The target is the spore protease YyaC from Planococcaceae, possibly a single domain of it.

Target sequence: MRVHLEDEQATHLLKEQFKEMFESQGEIVFLCIGTDRSTGDAFGPFVGLELKKMKKLWKRESVHVYGCLHDPVHALNFHGILNDIQTMHPDALLVAVDSCLCSIGSLETICVENKPLKPGAFNAELPETGDWRILGNVNVSGYMEHMVLGSTRLSLVLRMAEKTAQAISLALFQLDQEKQEATVST

Starting binder: SLEKFASVLLMIANDDIDDEILDELREFAGDDDEEIRELTKFAVEKFRDRIDEEDLESFERILN

In silico complex, binder last:
């Protein structure tokens, strides 16, 4: 699915997609890729930061977050972190989170797909990663993409990441509510 | 709205439940949307150990 940040239904649509993604899953790992070295690369780190804050809320020992603003996942540590995830959480649902450059028609959209993450612009030789991917379309693709990433509005990236993390948290919260109701019924 | 509810959940996760948060939860308890009312009921039940008994009485309609 793909939804514009400013869509009045964005939080609802994202939450429903995340409920489908997480339903019947035991362990969930969020792999939030990127750094704060340029604003365009910070979507993953901000999502990870928000998810770590919200982890207390859902009190799920089965939810793990790798990558945030303070401890980023980047090219130099990616393989080590992926190996740790595969070792400690071999059966977990792996959700890869990253920023993306896109066509003008996809700008400011959040994309959630049941596909692995494609190799990044600066990490093209990395293996495909994740059972699901979350992409923040933060700026247009084209010539001089390094400069485009650096000129991306930080406020846009932050708003997109906050909406993504809020929708994830709502989905987990509603699934917990539904599990509690089902238990009472039986 | 679900967006506003999610923002309040974040505040609960990071801070003490103060009067501002309680007022937001009371507003959600009377929301026109049944989904938000049921989420509010679950939130009050989940976090009841962090809410004073006097304030819990204000949510009695939701909890019962």
């Amino acid at each position: 699915m793909r939804v514009h940040l400013e869509d009045e239904q964005a939080t609802h649509l994202l939450k429903e997609q995340f409920k489908e993604m997480f339903e019947s899953q035991g362990e969930i790992v969020f792999l939030c890729i990127g750094t704060d070295r340029s604003t365009g690369d910070a979507f993953g780190p901000f999502v990870g930061l928000e998810l770590k804050k919200m982890k207390k809320l859902w009190k799920r020992e089965s939810v793990h977050v790798y990558g945030c603003l303070h401890d980023p996942v980047h090219a130099l540590n990616f393989h080590g972190i992926l190996n740790d995830i595969q070792t400690m959480h071999p059966d977990a649902l792996l959700v890869a989170v990253d920023s993306c450059l896109c066509s003008i028609g996809s700008l400011e959209t959040i994309c959630v797909e049941n596909k692995p993450l494609k190799p990044g612009a600066f990490n093209a030789e990395l293996p495909e990663t994740g059972d699901w991917r979350i992409l923040g379309n933060v700026n247009v693709s084209g010539y001089m993409e390094h400069m485009v990433l650096g000129s991306t509005r930080l406020s846009l990236v932050l708003r997109m990441a906050e909406k993504t993390a809020q929708a994830i948290s709502l989905a987990l919260f509603q699934l917990d509510q539904e599990k509690q109701e089902a238990t009472v019924s039986t | 709205s679900l967006e506003k509810f999610a923002s309040v959940l974040l505040m609960i996760a990071n801070d003490d439940i103060d009067d501002e948060i309680l007022d937001e939860l009371r507003e959600f308890a009377g929301d026109d949307d049944e989904e938000i009312r049921e989420l509010t009921k679950f939130a009050v039940e989940k976090f009841r150990d962090r809410i004073d008994e006097e304030d819990l009485e204000s949510f009695e309609r939701i909890l019962n």

All structures and binding outcomes here are predictions, with no measurements behind them.

## Step 1: E35→M

The binder was changed by E35→M, and what followed for predicted binding was a large impairment. On the binder's third helix, E35 had formed a salt bridge with target K15 and a hydrogen bond to Q174, despite lying near the target's negative E16. Methionine gave no reliable model of the complex, so its contacts are unknown, but losing those polar links was a likely cause.

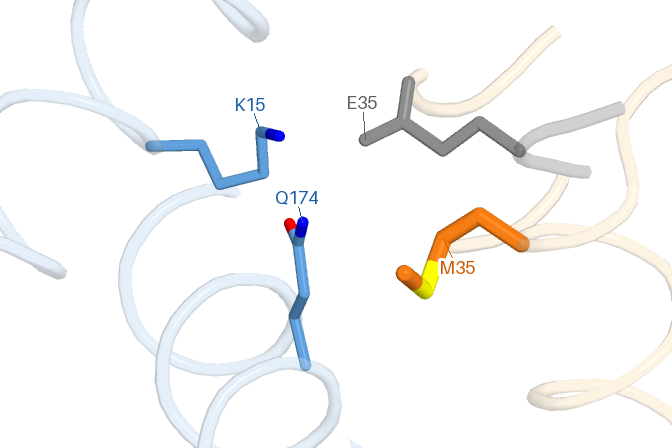
Binder edit E35→M beside target K15 and Q174, with the old side chain in gray, the new one in orange and target residues in blue. Only one of the repeated predictions is pictured each time, with dashes for its possible hydrogen bonds; a bond that most other predictions lack is treated as absent in the text.

## Step 2: E3→Y

With E3→Y, the binder was expected to bind less tightly than the running best, still the starting design. E3, on the first helix, had made a salt bridge with target K163. Tyrosine only grazed T11, K163 and Q166 on the target, apparently too little to make up for the missing charge pair.

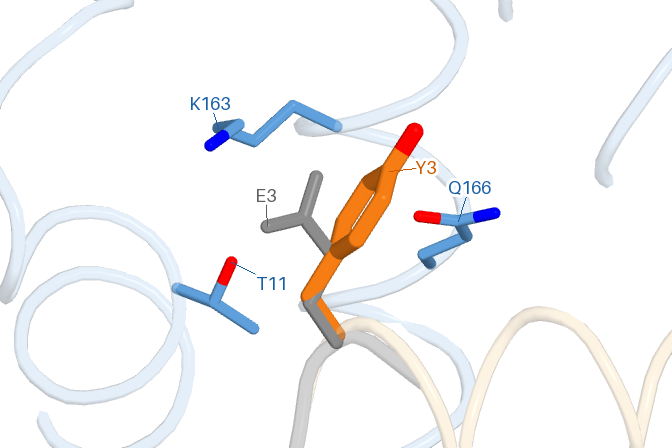
Binder edit E3→Y with target T11, K163 and Q166.

## Step 3: L39→K

Binding-wise, the L39→K variant was predicted to be severely impaired. From the third helix, L39 had rested against target F173 and Q174, and lysine kept only F173. Binder L2 and F5 also lost contact with target H12 and L170, respectively. A charge in this largely nonpolar spot may have unsettled the fit of the first helix too.

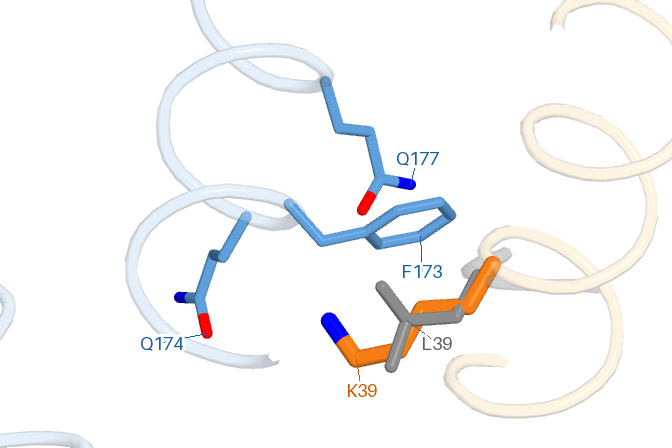
Binder edit L39→K with target F173, Q174 and Q177.

## Step 4: A43→I

Given A43→I, the model expected diminished binding. Both side chains touched target F173 from the third helix, so the extra bulk won no new partner. Meanwhile, binder F5 came away from F173, and binder E45 lost its hydrogen bond to target Q180. Isoleucine probably crowded a space that suited alanine.

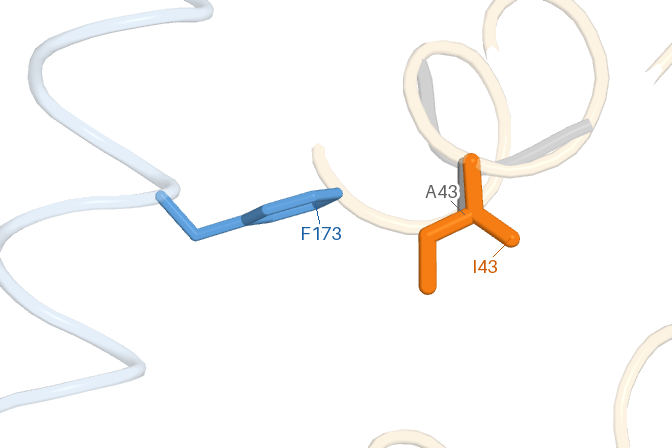
Binder edit A43→I with target F173.

## Step 5: L9→V

The edit L9→V brought a steep drop in predicted binding. L9, on the first helix, had packed against target L57 and F173. Valine still reached both, and the only link lost was between binder E45 and target Q180. The contacts hardly explain so large an effect, though the shorter, β-branched side chain may have filled the space poorly.

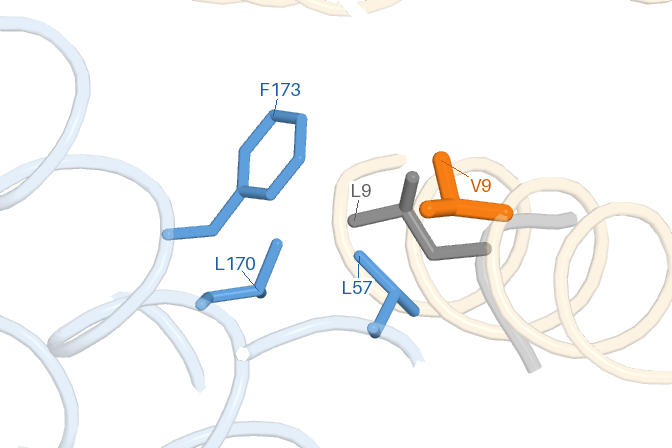
Binder edit L9→V with target L57, L170 and F173.

## Step 6: L9→F

With L9→F, the binder was expected to hold the target less tightly. Phenylalanine kept leucine's contacts with target L57 and F173 and added S169, but binder F5 lost its own contact with F173. Since a smaller side chain had also done worse, the site seemed to select for shape as well as hydrophobicity.

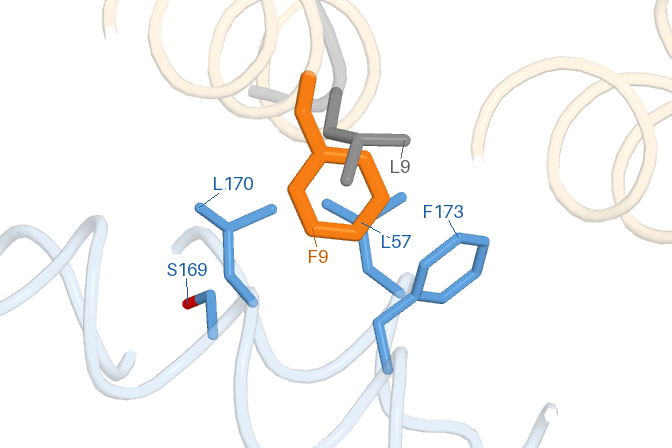
Binder edit L9→F with target L57, S169, L170 and F173.

## Step 7: L39→A

For binding, the L39→A variant came out impaired in the prediction. Where leucine had packed against target F173 and Q174, alanine merely brushed F173 and Q177. The backbone hydrogen bond between binder E38 and target Q177 also disappeared. A methyl group was presumably too short to fill the site, although it cost less than lysine had.

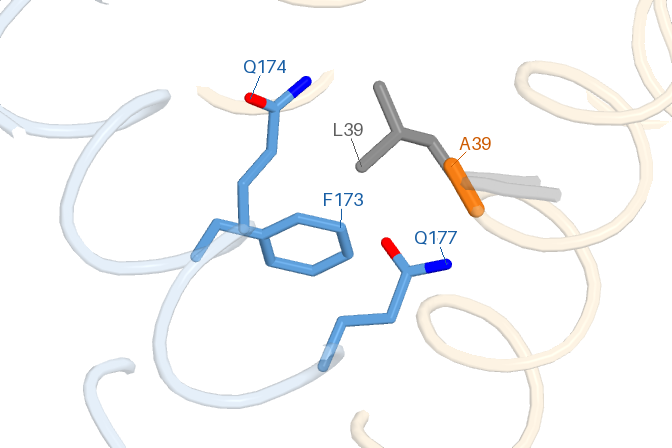
Binder edit L39→A with target F173, Q174 and Q177.

## Step 8: A43→F

Given A43→F, the model anticipated weaker binding. The new ring lay against target F173, as alanine had, and binder A13 even picked up a contact with target K53. Those contacts do not explain the decline, but two larger residues had now fared worse at position 43, suggesting that room was limited.

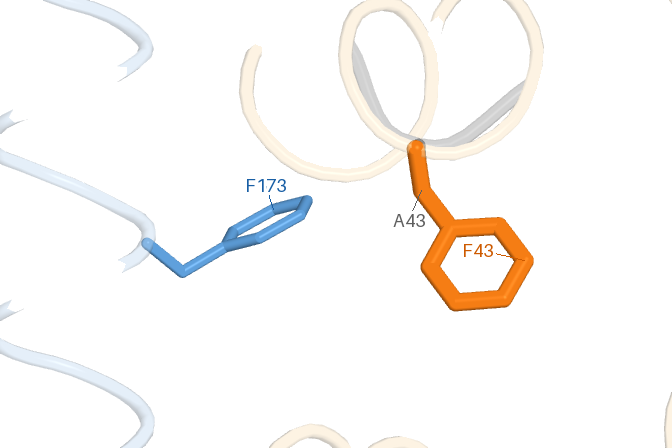
Binder edit A43→F with target F173.

## Step 9: L9→Y

The binder was altered by L9→Y, and the predicted result was a major loss of binding. No trustworthy bound arrangement emerged to compare with leucine's packing against target L57 and F173. Tyrosine differs from the less damaging phenylalanine by one hydroxyl, so burying a polar group may have compounded the problem of size.

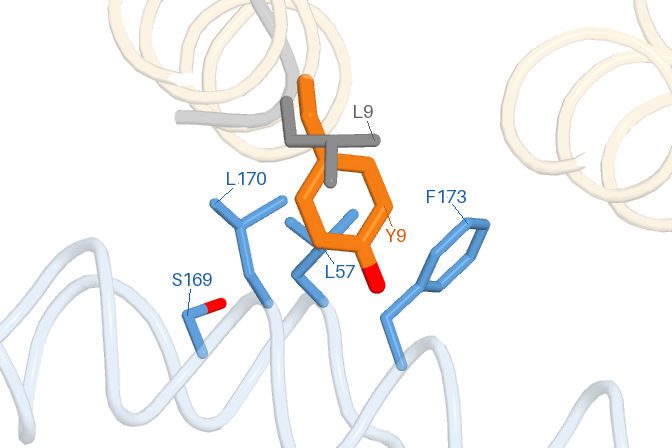
Binder edit L9→Y with target L57, S169, L170 and F173.

## Step 10: L9→E

With L9→E, the binder was expected to bind far less tightly. Again, it could not be placed on the target with confidence. A carboxylate is costly to strip of water, and target L57 and F173, leucine's nonpolar partners, would probably offer it little in return. The starting design remained the running best.

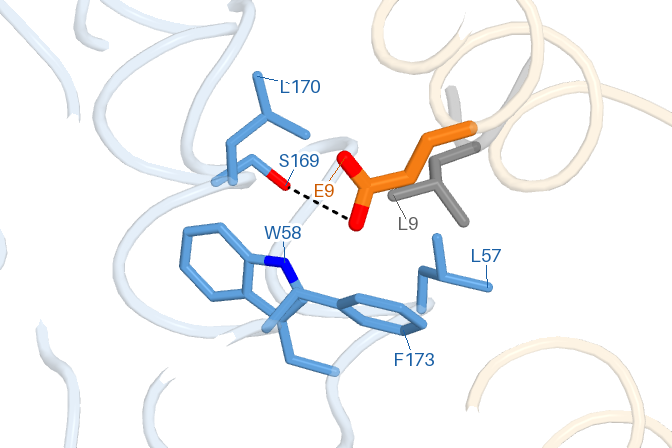
Binder edit L9→E with target L57, W58, S169, L170 and F173.

## Step 11: A13→V

In predicted binding, the A13→V variant was improved. Alanine, one turn along the first helix from L9, had touched only target L57. Valine kept that contact and reached K56 as well. Its two extra carbons likely filled spare room, helped by the fact that much of a lysine side chain is hydrocarbon. The edit was carried forward into the new running best.

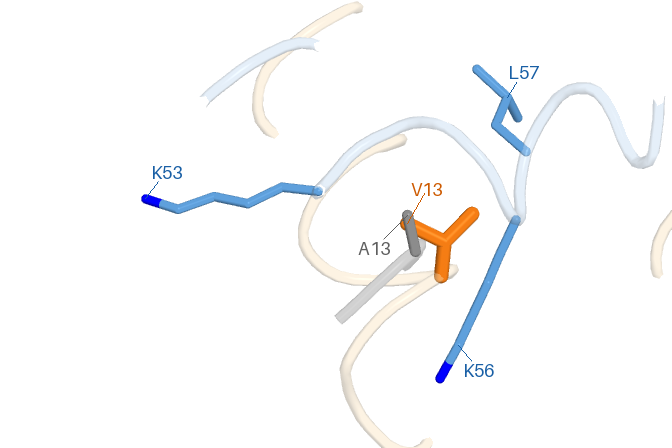
Binder edit A13→V with target K53, K56 and L57.

## Step 12: E3→R

Given E3→R, the model expected binding to fall below that of the running best. In that design, E3 packed against target T11 and hydrogen-bonded to it, besides pairing with K163. Arginine lost these interactions and put a positive charge near K163, while binder E38 lost its backbone hydrogen bond to target Q177. Together with the tyrosine result, this pointed to a preference for negative charge.

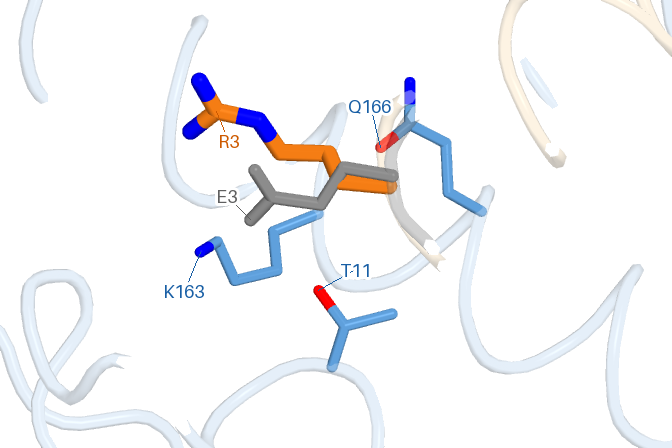
Binder edit E3→R with target T11, K163 and Q166.

## Step 13: E38→K

The binder was changed by E38→K, and the computed effect on binding was an enhancement. On the third helix, E38 had made a backbone hydrogen bond with target Q177 but sat close to the like charge of E181. Lysine lay against E181 and formed a salt bridge with it, and binder E35 gained packing against target Q174. Turning repulsion into attraction apparently outweighed the loss of the hydrogen bond. The edit joined A13→V in the running best.

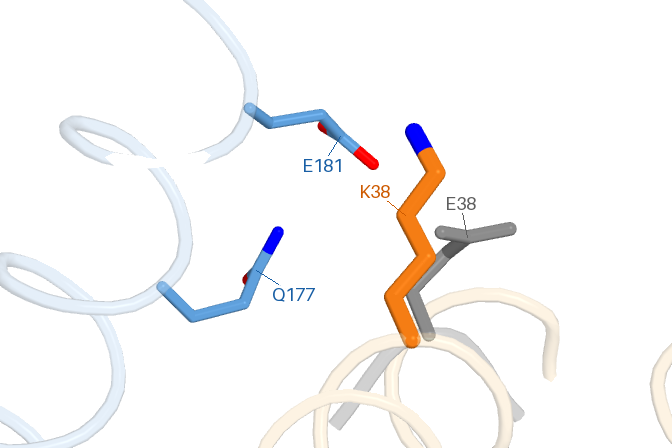
Binder edit E38→K with target Q177 and E181.

## Step 14: L39→I

With L39→I, the binder was expected to bind less tightly than the running best. Isoleucine kept leucine's contact with target Q174 but missed F173. Two hydrogen bonds also went, from binder S7 to target Q166 and from binder K46 to the backbone of target L57. The two side chains are isomers, so the position of the branch probably mattered.

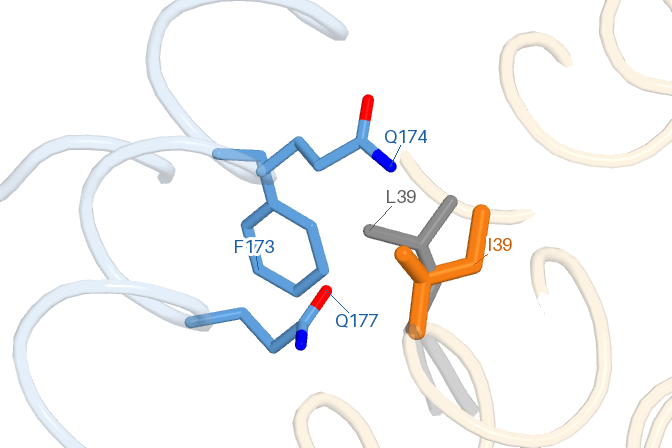
Binder edit L39→I with target F173, Q174 and Q177.

## Step 15: K46→I

Binding-wise, the K46→I variant was modelled as greatly impaired. In the running best, K46 reached from the third helix to hydrogen-bond with the backbone of target L57. Isoleucine packed against target K59 and F173 instead, but its side chain cannot donate a hydrogen bond. The new nonpolar contacts seemed a poor substitute.

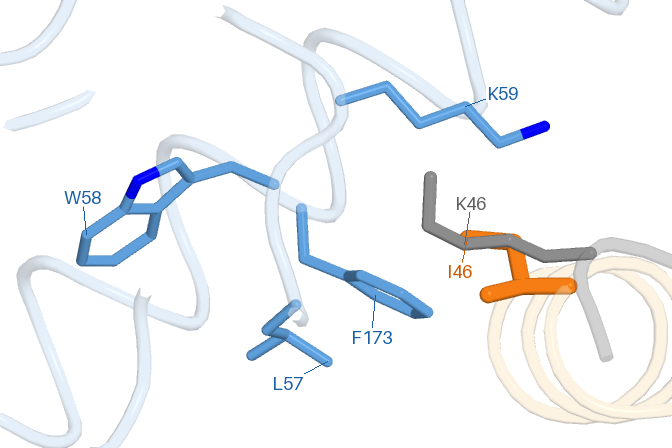
Binder edit K46→I with target L57, W58, K59 and F173.

## The resulting design

The best design overall carried A13→V/E38→K. It was predicted to bind far better than the starting binder, with a confidently modelled interface.

Final binder: SLEKFASVLLMIVNDDIDDEILDELREFAGDDDEEIRKLTKFAVEKFRDRIDEEDLESFERILN

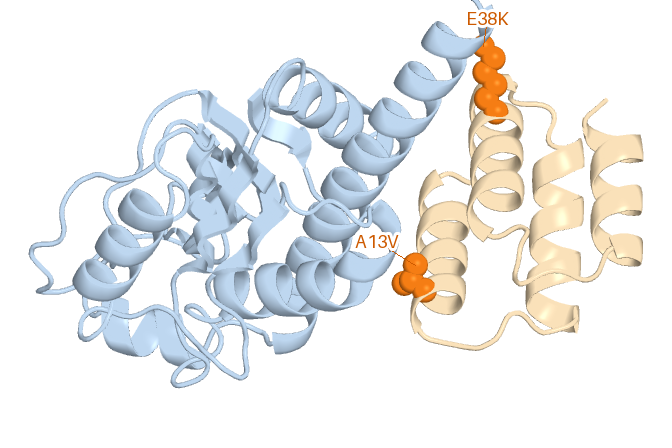
The whole final complex, with the target in pale blue, the binder in pale orange and the side chains changed by A13→V/E38→K as orange spheres.

## What this target wants

The predictions favor a closely fitted nonpolar center, supplied by the binder's first and third helices, against target L57, L170 and F173. Binder positions 9 and 39 did best with leucine, position 43 with a small alanine, and position 13 with the modest extra bulk of valine. Binder L2, F5, A6, L10, F42 and F47 completed the packing, though they were never varied.

Around that center, the predictions favor matched polar partners: glutamate at binder position 3 for target K163 and T11, glutamate at 35 for K15 and Q174, and lysine at 38 for E181. Lysine at binder position 46 supplied a hydrogen bond to the backbone of target L57.

They argue against charged, shortened or β-branched residues at binder positions 9 and 39, aromatic rings at 9, and bulk at 43. They also disfavor placing like charges together, or trading the polar links at 3, 35 and 46 for hydrophobic side chains.